A glutamate on one of the target's helices lay among aromatic and polar side chains from all three CDR loops of the starting nanobody. Around it, the site offered hydrophobic residues, exposed backbone and more acidic groups. The target was a MoaD family protein from Archaeoglobi, possibly a single domain of it. Every structure and outcome here came from a prediction model's assessment of the interface, with nothing measured at the bench.

Target: MPKVKLFANFREIAGCKELEVSASKLSEIVEKLCRMYPEMKPLFEKEGYAHFAVNGKLVFDDVELKEDDVVAIFPPVSGG

Starting nanobody: EVQLVESGGGLVQPGGSLRLSCTASGMSAIFYKMGWYRQAPGNQRELAATINLLGDTNYADSVKGRFTISRDKNTVYLQMNSLKPEDTAVYYCHLFLYPGSRPRRDYWGQGTQVTVSS

Predicted structure:
Amino acid sequence: MPKVKLFANFREIAGCKELEVSASKLSEIVEKLCRMYPEMKPLFEKEGYAHFAVNGKLVFDDVELKEDDVVAIFPPVSGG
Amino acid sequence: EVQLVESGGGLVQPGGSLRLSCTASGMSAIFYKMGWYRQAPGNQRELAATINLLGDTNYADSVKGRFTISRDKNTVYLQMNSLKPEDTAVYYCHLFLYPGSRPRRDYWGQGTQVTVSS
Repeated sequence: MPKVKLFANFREIAGCKELEVSASKLSEIVEKLCRMYPEMKPLFEKEGYAHFAVNGKLVFDDVELKEDDVVAIFPPVSGG
Repeated sequence: EVQLVESGGGLVQPGGSLRLSCTASGMSAIFYKMGWYRQAPGNQRELAATINLLGDTNYADSVKGRFTISRDKNTVYLQMNSLKPEDTAVYYCHLFLYPGSRPRRDYWGQGTQVTVSS
């Protein structure tokens, strides 16, 4: 399962730094996180807020995920 | 490149039904909302219905109970029942992309005419 690393408000809401999520696409990660942690939903719906990296590279579009992929979810670095 | 392909418009009598569909091709979005806005002659474009990736829906008060929006992957459907002359408008498929810094977040279809006339 892909490993999801959470930062800032995402980490605070989930109560953990990381978790494994069964998903084949990044959009599926977002769907599952919002079901597990409804308080994350506004963070994903906020314009320009949620940022994603897969294996250390920023992504702006949906991507397919492999079992050993690492997904990072974080807010804007510069205070956004 | 993102393209929105709409279908299902037409002419119908009051009380009739139509189903609109819109397929987003070339889209690869982490989180998004799709739906329809409508514009009658001389009016501003207004929301009719939206649905997001999670299945959350939002409807204009004027269509609640008569229109139902649904989603199957990257295609959205608008079932329009109990149509009234006031529903006559061009219906535009709308796609909005949320996450990340993007140069473009709004996409619109070409529009499909819905005419409700006795």

Numbering runs sequentially along each chain, without an antibody scheme. Each mutant was made from the working design, the best nanobody so far, and compared with it.

The first mutant put proline in place of Ser28 in CDR1, which lay against target Asp61 and hydrogen-bonded to the backbone of Asp62. The modelled interface deteriorated, leaving no reliable pose. Proline has neither a backbone NH nor a hydroxyl, so it probably could not maintain that bonding.

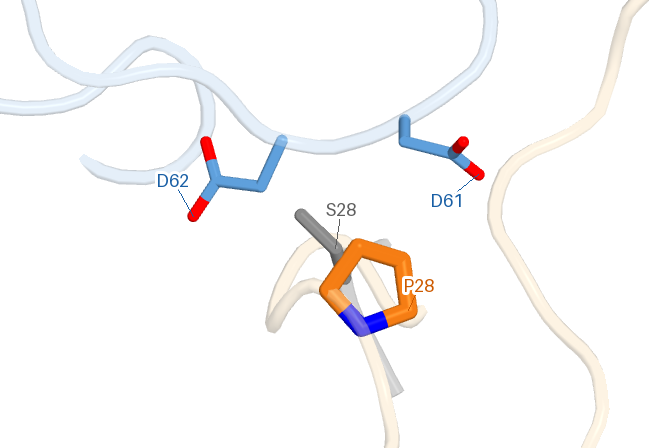
Proline in place of Ser28 near target Asp61 and Asp62, with the old side chain gray, the new one orange and target residues blue. Throughout, dashed lines are the polar contacts of just the one model drawn; the text follows the consensus of the predictions, so the two can differ.

Aspartate in place of Tyr98 changed a CDR3 ring that rested on target Glu45, the helix glutamate. This was expected to hurt, and the nanobody could not be placed with confidence. Losing the ring and bringing one carboxylate toward another were both plausible causes.

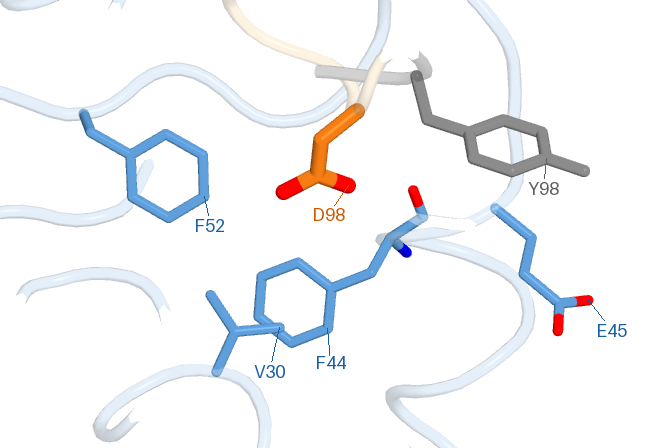
Aspartate in place of Tyr98, with target Val30, Phe44, Glu45 and Phe52.

Tryptophan in place of Leu53 came together with tyrosine in place of Phe96. The leucine had touched target Ser27 and Glu31, and the phenylalanine Glu47. In the model the interface deteriorated and the pose became uncertain. Both changes added bulk, but either could have been responsible.

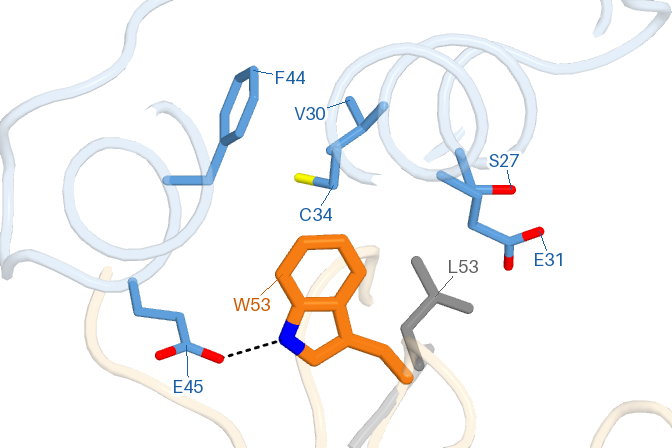
Tryptophan in place of Leu53, with target residues including Ser27, Val30 and Glu31.

Arginine in place of Lys33 altered a CDR1 residue with no consistent target contact. The modelled interface was essentially unchanged, so lysine stayed. Arginine found no steady partner either, and it preserved the charge.

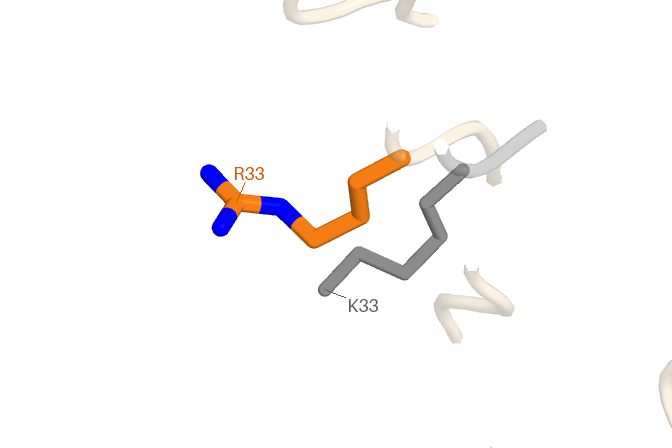
Arginine in place of Lys33, with no target residue near enough to draw.

In CDR2, phenylalanine was tried in place of Leu54, which sat against target Glu31, Cys34 and Lys41. The change was expected to hurt. No dependable pose emerged, perhaps because a rigid ring needed more room than these helical residues allowed.

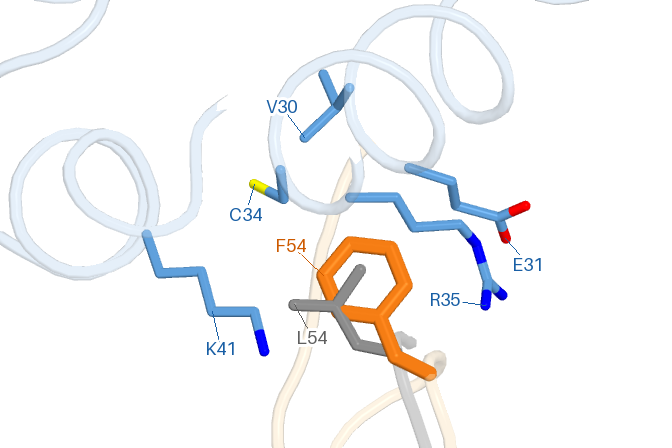
Phenylalanine in place of Leu54, with target residues including Glu31, Cys34 and Lys41.

Asparagine in place of Ile30 changed the CDR1 side chain nestled against target Leu26, Phe52 and Asp61. Here the modelled interface deteriorated, with no clear placement. A polar amide was probably a poor match for the leucine and the aromatic ring.

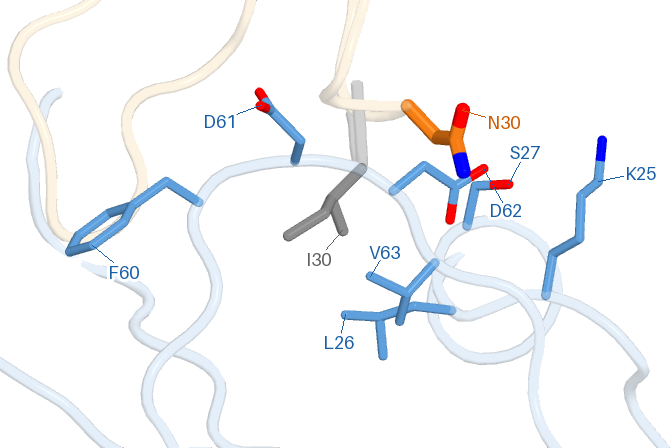
Asparagine in place of Ile30, overlaid on the earlier design's pose, near target Leu26, Phe60 and Asp61.

Another mutant combined threonine in place of Ser28, the partner of target Asp61 and Asp62, with arginine in place of Phe31, which contacted target Val30 and Glu45. The pair was expected to hurt, and the pose was unreliable. Threonine may have crowded the backbone bonds, or arginine may have suited the valine poorly despite the nearby acid.

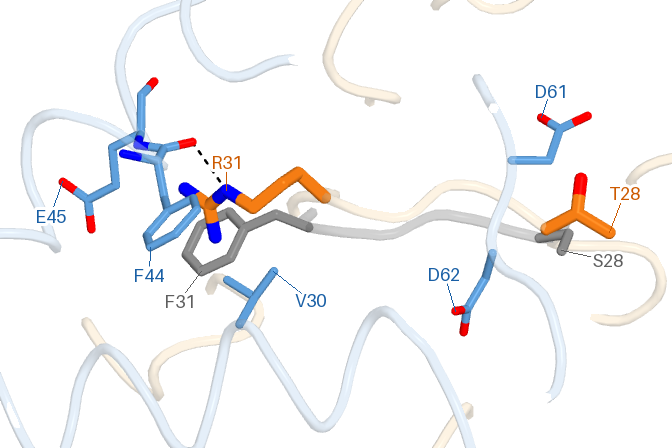
Threonine in place of Ser28 and arginine in place of Phe31, with target Val30, Phe44, Glu45, Asp61 and Asp62.

Lysine in place of Leu54 brought a charge to the spot beside target Glu31, Cys34 and Lys41. The modelled interface deteriorated and lost its defined pose. Any attraction to Glu31 may have been outweighed by the side chain's length or by repulsion from Lys41.

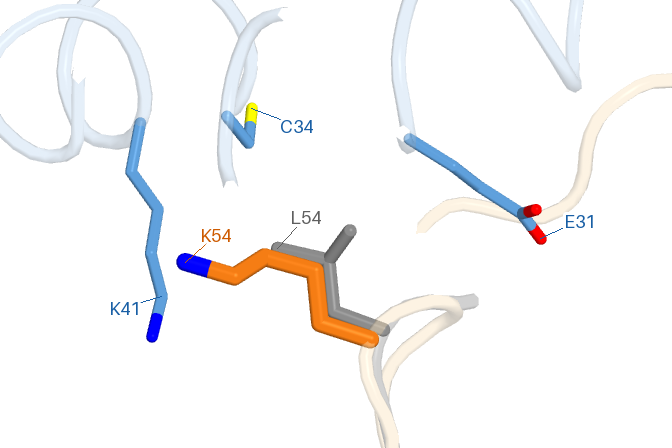
Lysine in place of Leu54, overlaid on the earlier design's pose, with target Glu31, Cys34 and Lys41.

Valine in place of Ile30 removed one carbon from the contact with target Leu26, Phe52 and Asp61. It was expected to hurt, and gave no trustworthy pose. Taken with asparagine, this suggested that the patch needed isoleucine's reach as well as its hydrophobicity.

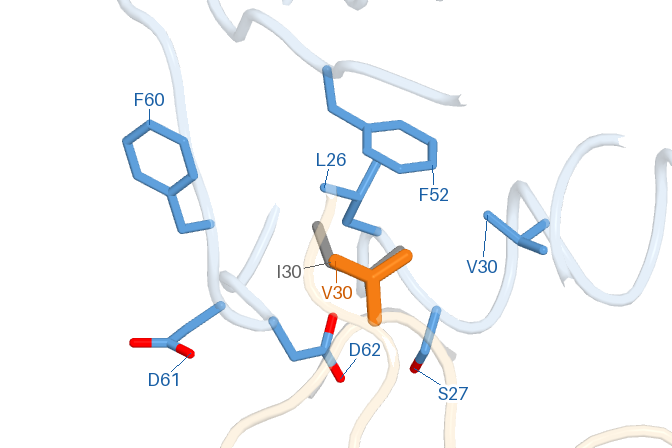
Valine in place of Ile30, with target residues including Leu26, Val30, Phe52 and Phe60.

Glycine in place of Ser28 was paired with aspartate in place of Gly100. Both original residues made backbone hydrogen bonds, to target Asp62 and Ala50 respectively. The modelled interface deteriorated, with the placement left in doubt. Losing the hydroxyl or adding an acid near an acidic surface could each have explained it.

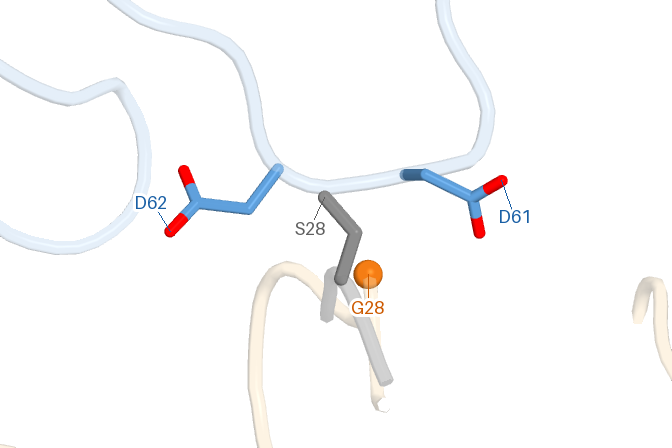
Glycine in place of Ser28, with target Asp61 and Asp62.

Isoleucine in place of Gly100 added a branched side chain where CDR3 met the backbone of target Ala50. This was expected to hurt, and no convincing pose was found. Glycine probably allowed a close approach or a loop shape that larger residues could not manage.

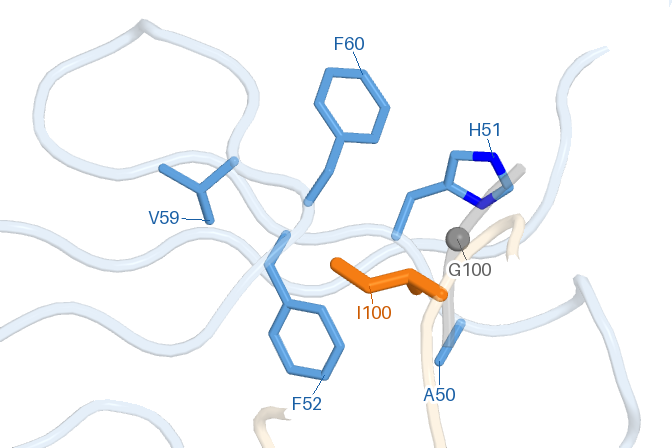
Isoleucine in place of Gly100, with target residues including Ala50, His51 and Phe52.

Tyrosine in place of Phe31 came with lysine in place of Pro99. The phenylalanine had lain against target Val30 and Glu45, and the proline against target Phe52. The modelled interface improved, and this became the working design. Tyr31 contacted Phe44 and Glu45 and hydrogen-bonded to the latter, while Lys99 kept the Phe52 contact and bonded to the backbone of Ala50. Elsewhere, binder Leu53 left target Ser27, and binder Arg102 lost a salt bridge to Asp61. The new hydrogen bonds may have outweighed those losses, though neither change could be credited alone.

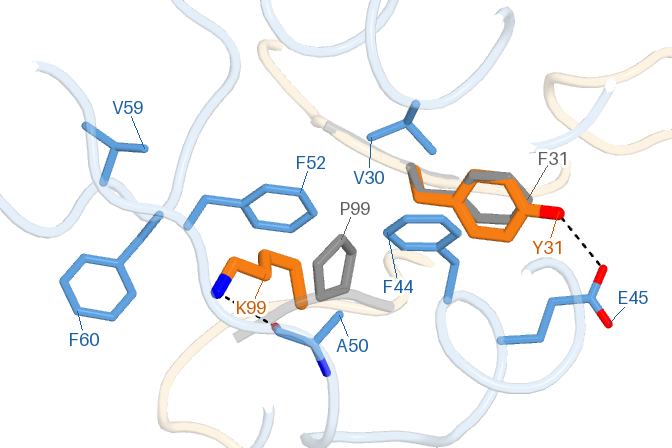
Tyrosine in place of Phe31 and lysine in place of Pro99, with target residues including Phe44, Glu45, Ala50 and Phe52.

Valine in place of Leu54 shortened a residue that touched target Glu31, Cys34 and Lys41 and now also bonded through its backbone to Arg35. The change was expected to help and was carried forward. Valine retained only the Glu31 contact, but binder Leu53 also settled against Glu31, and binder Lys33 and Lys99 formed salt bridges with target Glu45 and Asp61 respectively. Lys99 gave up Ala50 and Phe52, and Ser28 lost its backbone-to-backbone bond with Asp62. A compact side chain may have let the nanobody reseat, consistent with the earlier results for phenylalanine and lysine.

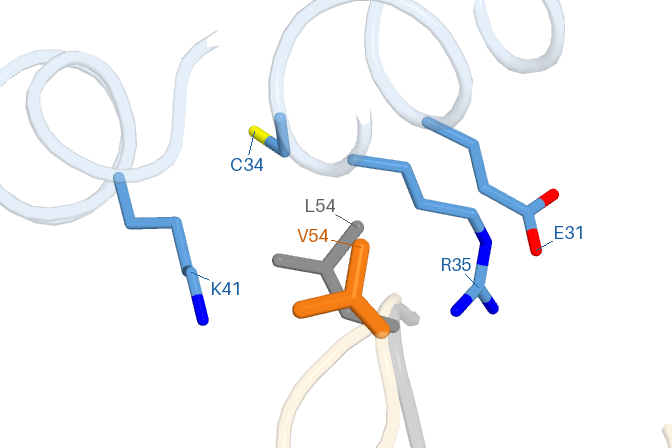
Valine in place of Leu54, with target Glu31, Cys34, Arg35 and Lys41.

Glycine in place of Ala29 was combined with phenylalanine in place of Tyr31. The alanine only grazed target Ser27 and Asp62, whereas the tyrosine touched Phe44 and hydrogen-bonded to Glu45. The modelled interface deteriorated sharply, with no credible pose. The missing hydroxyl was one likely cause, but glycine could also have loosened CDR1.

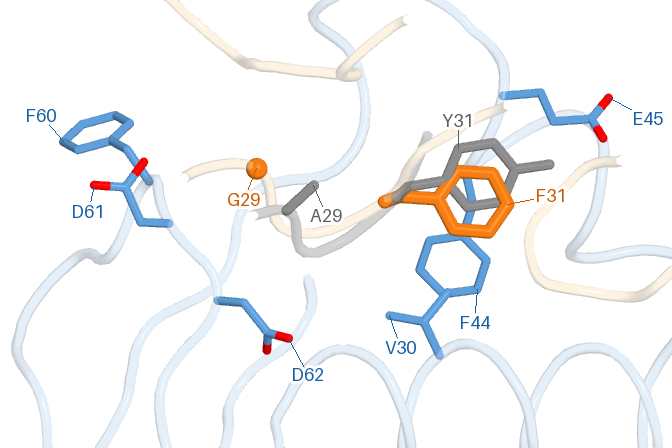
Glycine in place of Ala29 and phenylalanine in place of Tyr31, with target residues including Phe44, Glu45 and Asp62.

Valine was then put in place of both the lightly contacting Ala29 and Ile30, which by now reached target Leu26, Val30, Phe52, Phe60 and Asp61. This was expected to hurt badly, and the pose was unresolved. Shortening Ile30 had already been unfavorable alone and could have contributed, leaving the role of position 29 unclear.

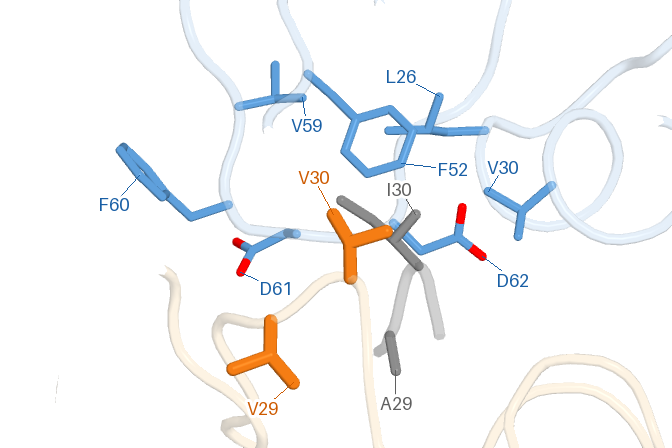
Valine in place of Ala29 and Ile30, with target residues including Leu26, Val30, Phe52 and Phe60.

Alanine in place of Phe96 removed a CDR3 ring that no longer touched the target consistently. The modelled interface improved, and the working design kept the change. Alanine had no steady contact either, so contacts did not explain the gain. An indirect effect on loop shape was possible.

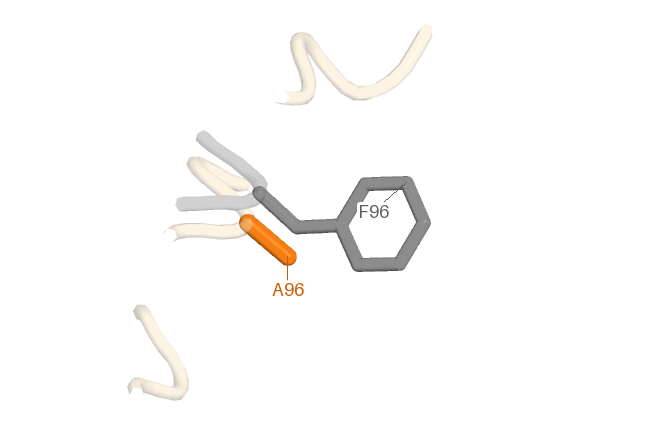
Alanine in place of Phe96, with no target residue near enough to draw.

Aspartate in place of Asn58, which had no steady target partner, accompanied glycine in place of Ser101, which touched target His51 and bonded backbone to backbone with Ala50. The pair was expected to make little difference and was not kept. Asp58 stayed out of steady contact, and Gly101 lost His51 but retained the Ala50 bond, which needed no side chain.

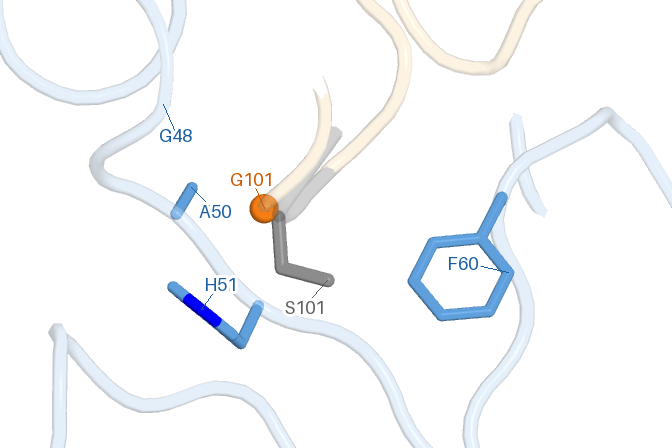
Glycine in place of Ser101, with target Gly48, Ala50, His51 and Phe60.

Glycine in place of Arg104 stripped a CDR3 residue that leaned on target Glu47 and bonded to it through the backbone. The modelled interface deteriorated. That bond survived, but the packing disappeared, as did binder Ser28's bond to Asp62. Arginine's long, positive side chain had probably steadied the loop against the acid.

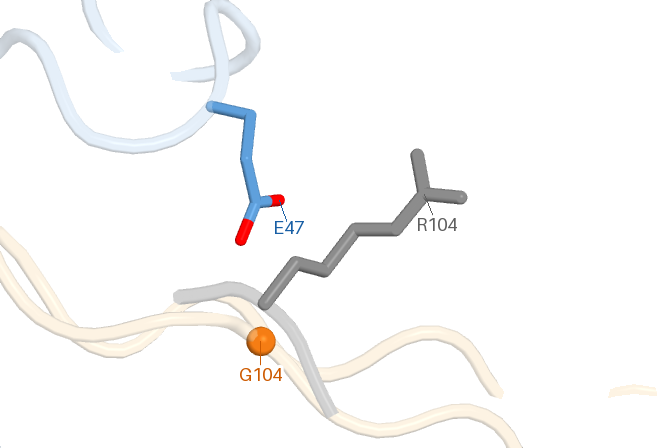
Glycine in place of Arg104, with target Glu47.

The best design overall carried Tyr31, Val54, Ala96 and Lys99. Its interface was confidently modelled and was predicted to be far better than the starting one.

Final nanobody: EVQLVESGGGLVQPGGSLRLSCTASGMSAIYYKMGWYRQAPGNQRELAATINLVGDTNYADSVKGRFTISRDKNTVYLQMNSLKPEDTAVYYCHLALYKGSRPRRDYWGQGTQVTVSS

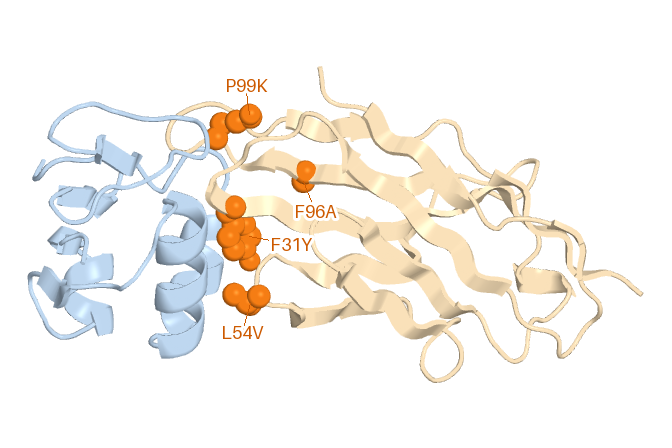
The final complex, with the target pale blue, the nanobody pale orange and side chains that differ from the start as orange spheres.

The predictions favored a full-length hydrophobic side chain, binder Ile30, on the patch of target Leu26, Val30, Phe52 and Phe60. Around target Glu45, the best model placed rings, hydrogen-bond donors and positive charge, supplied by binder Tyr31, Tyr98, Asn52 and Lys33. Binder Lys99 and Arg104 met the target's Asp61 and Glu47, while binder Asp56 paired with target Lys41.

The predictions also favored small residues at binder positions 54 and 96, serine at 28 for the backbone of target Asp62, and glycine at 100, next to the backbone bond from position 101 to target Ala50. They argued against a shorter or polar residue at 30, an acid at 98, a bulky or long side chain at 54, proline at 28 and loss of the arginine at 104.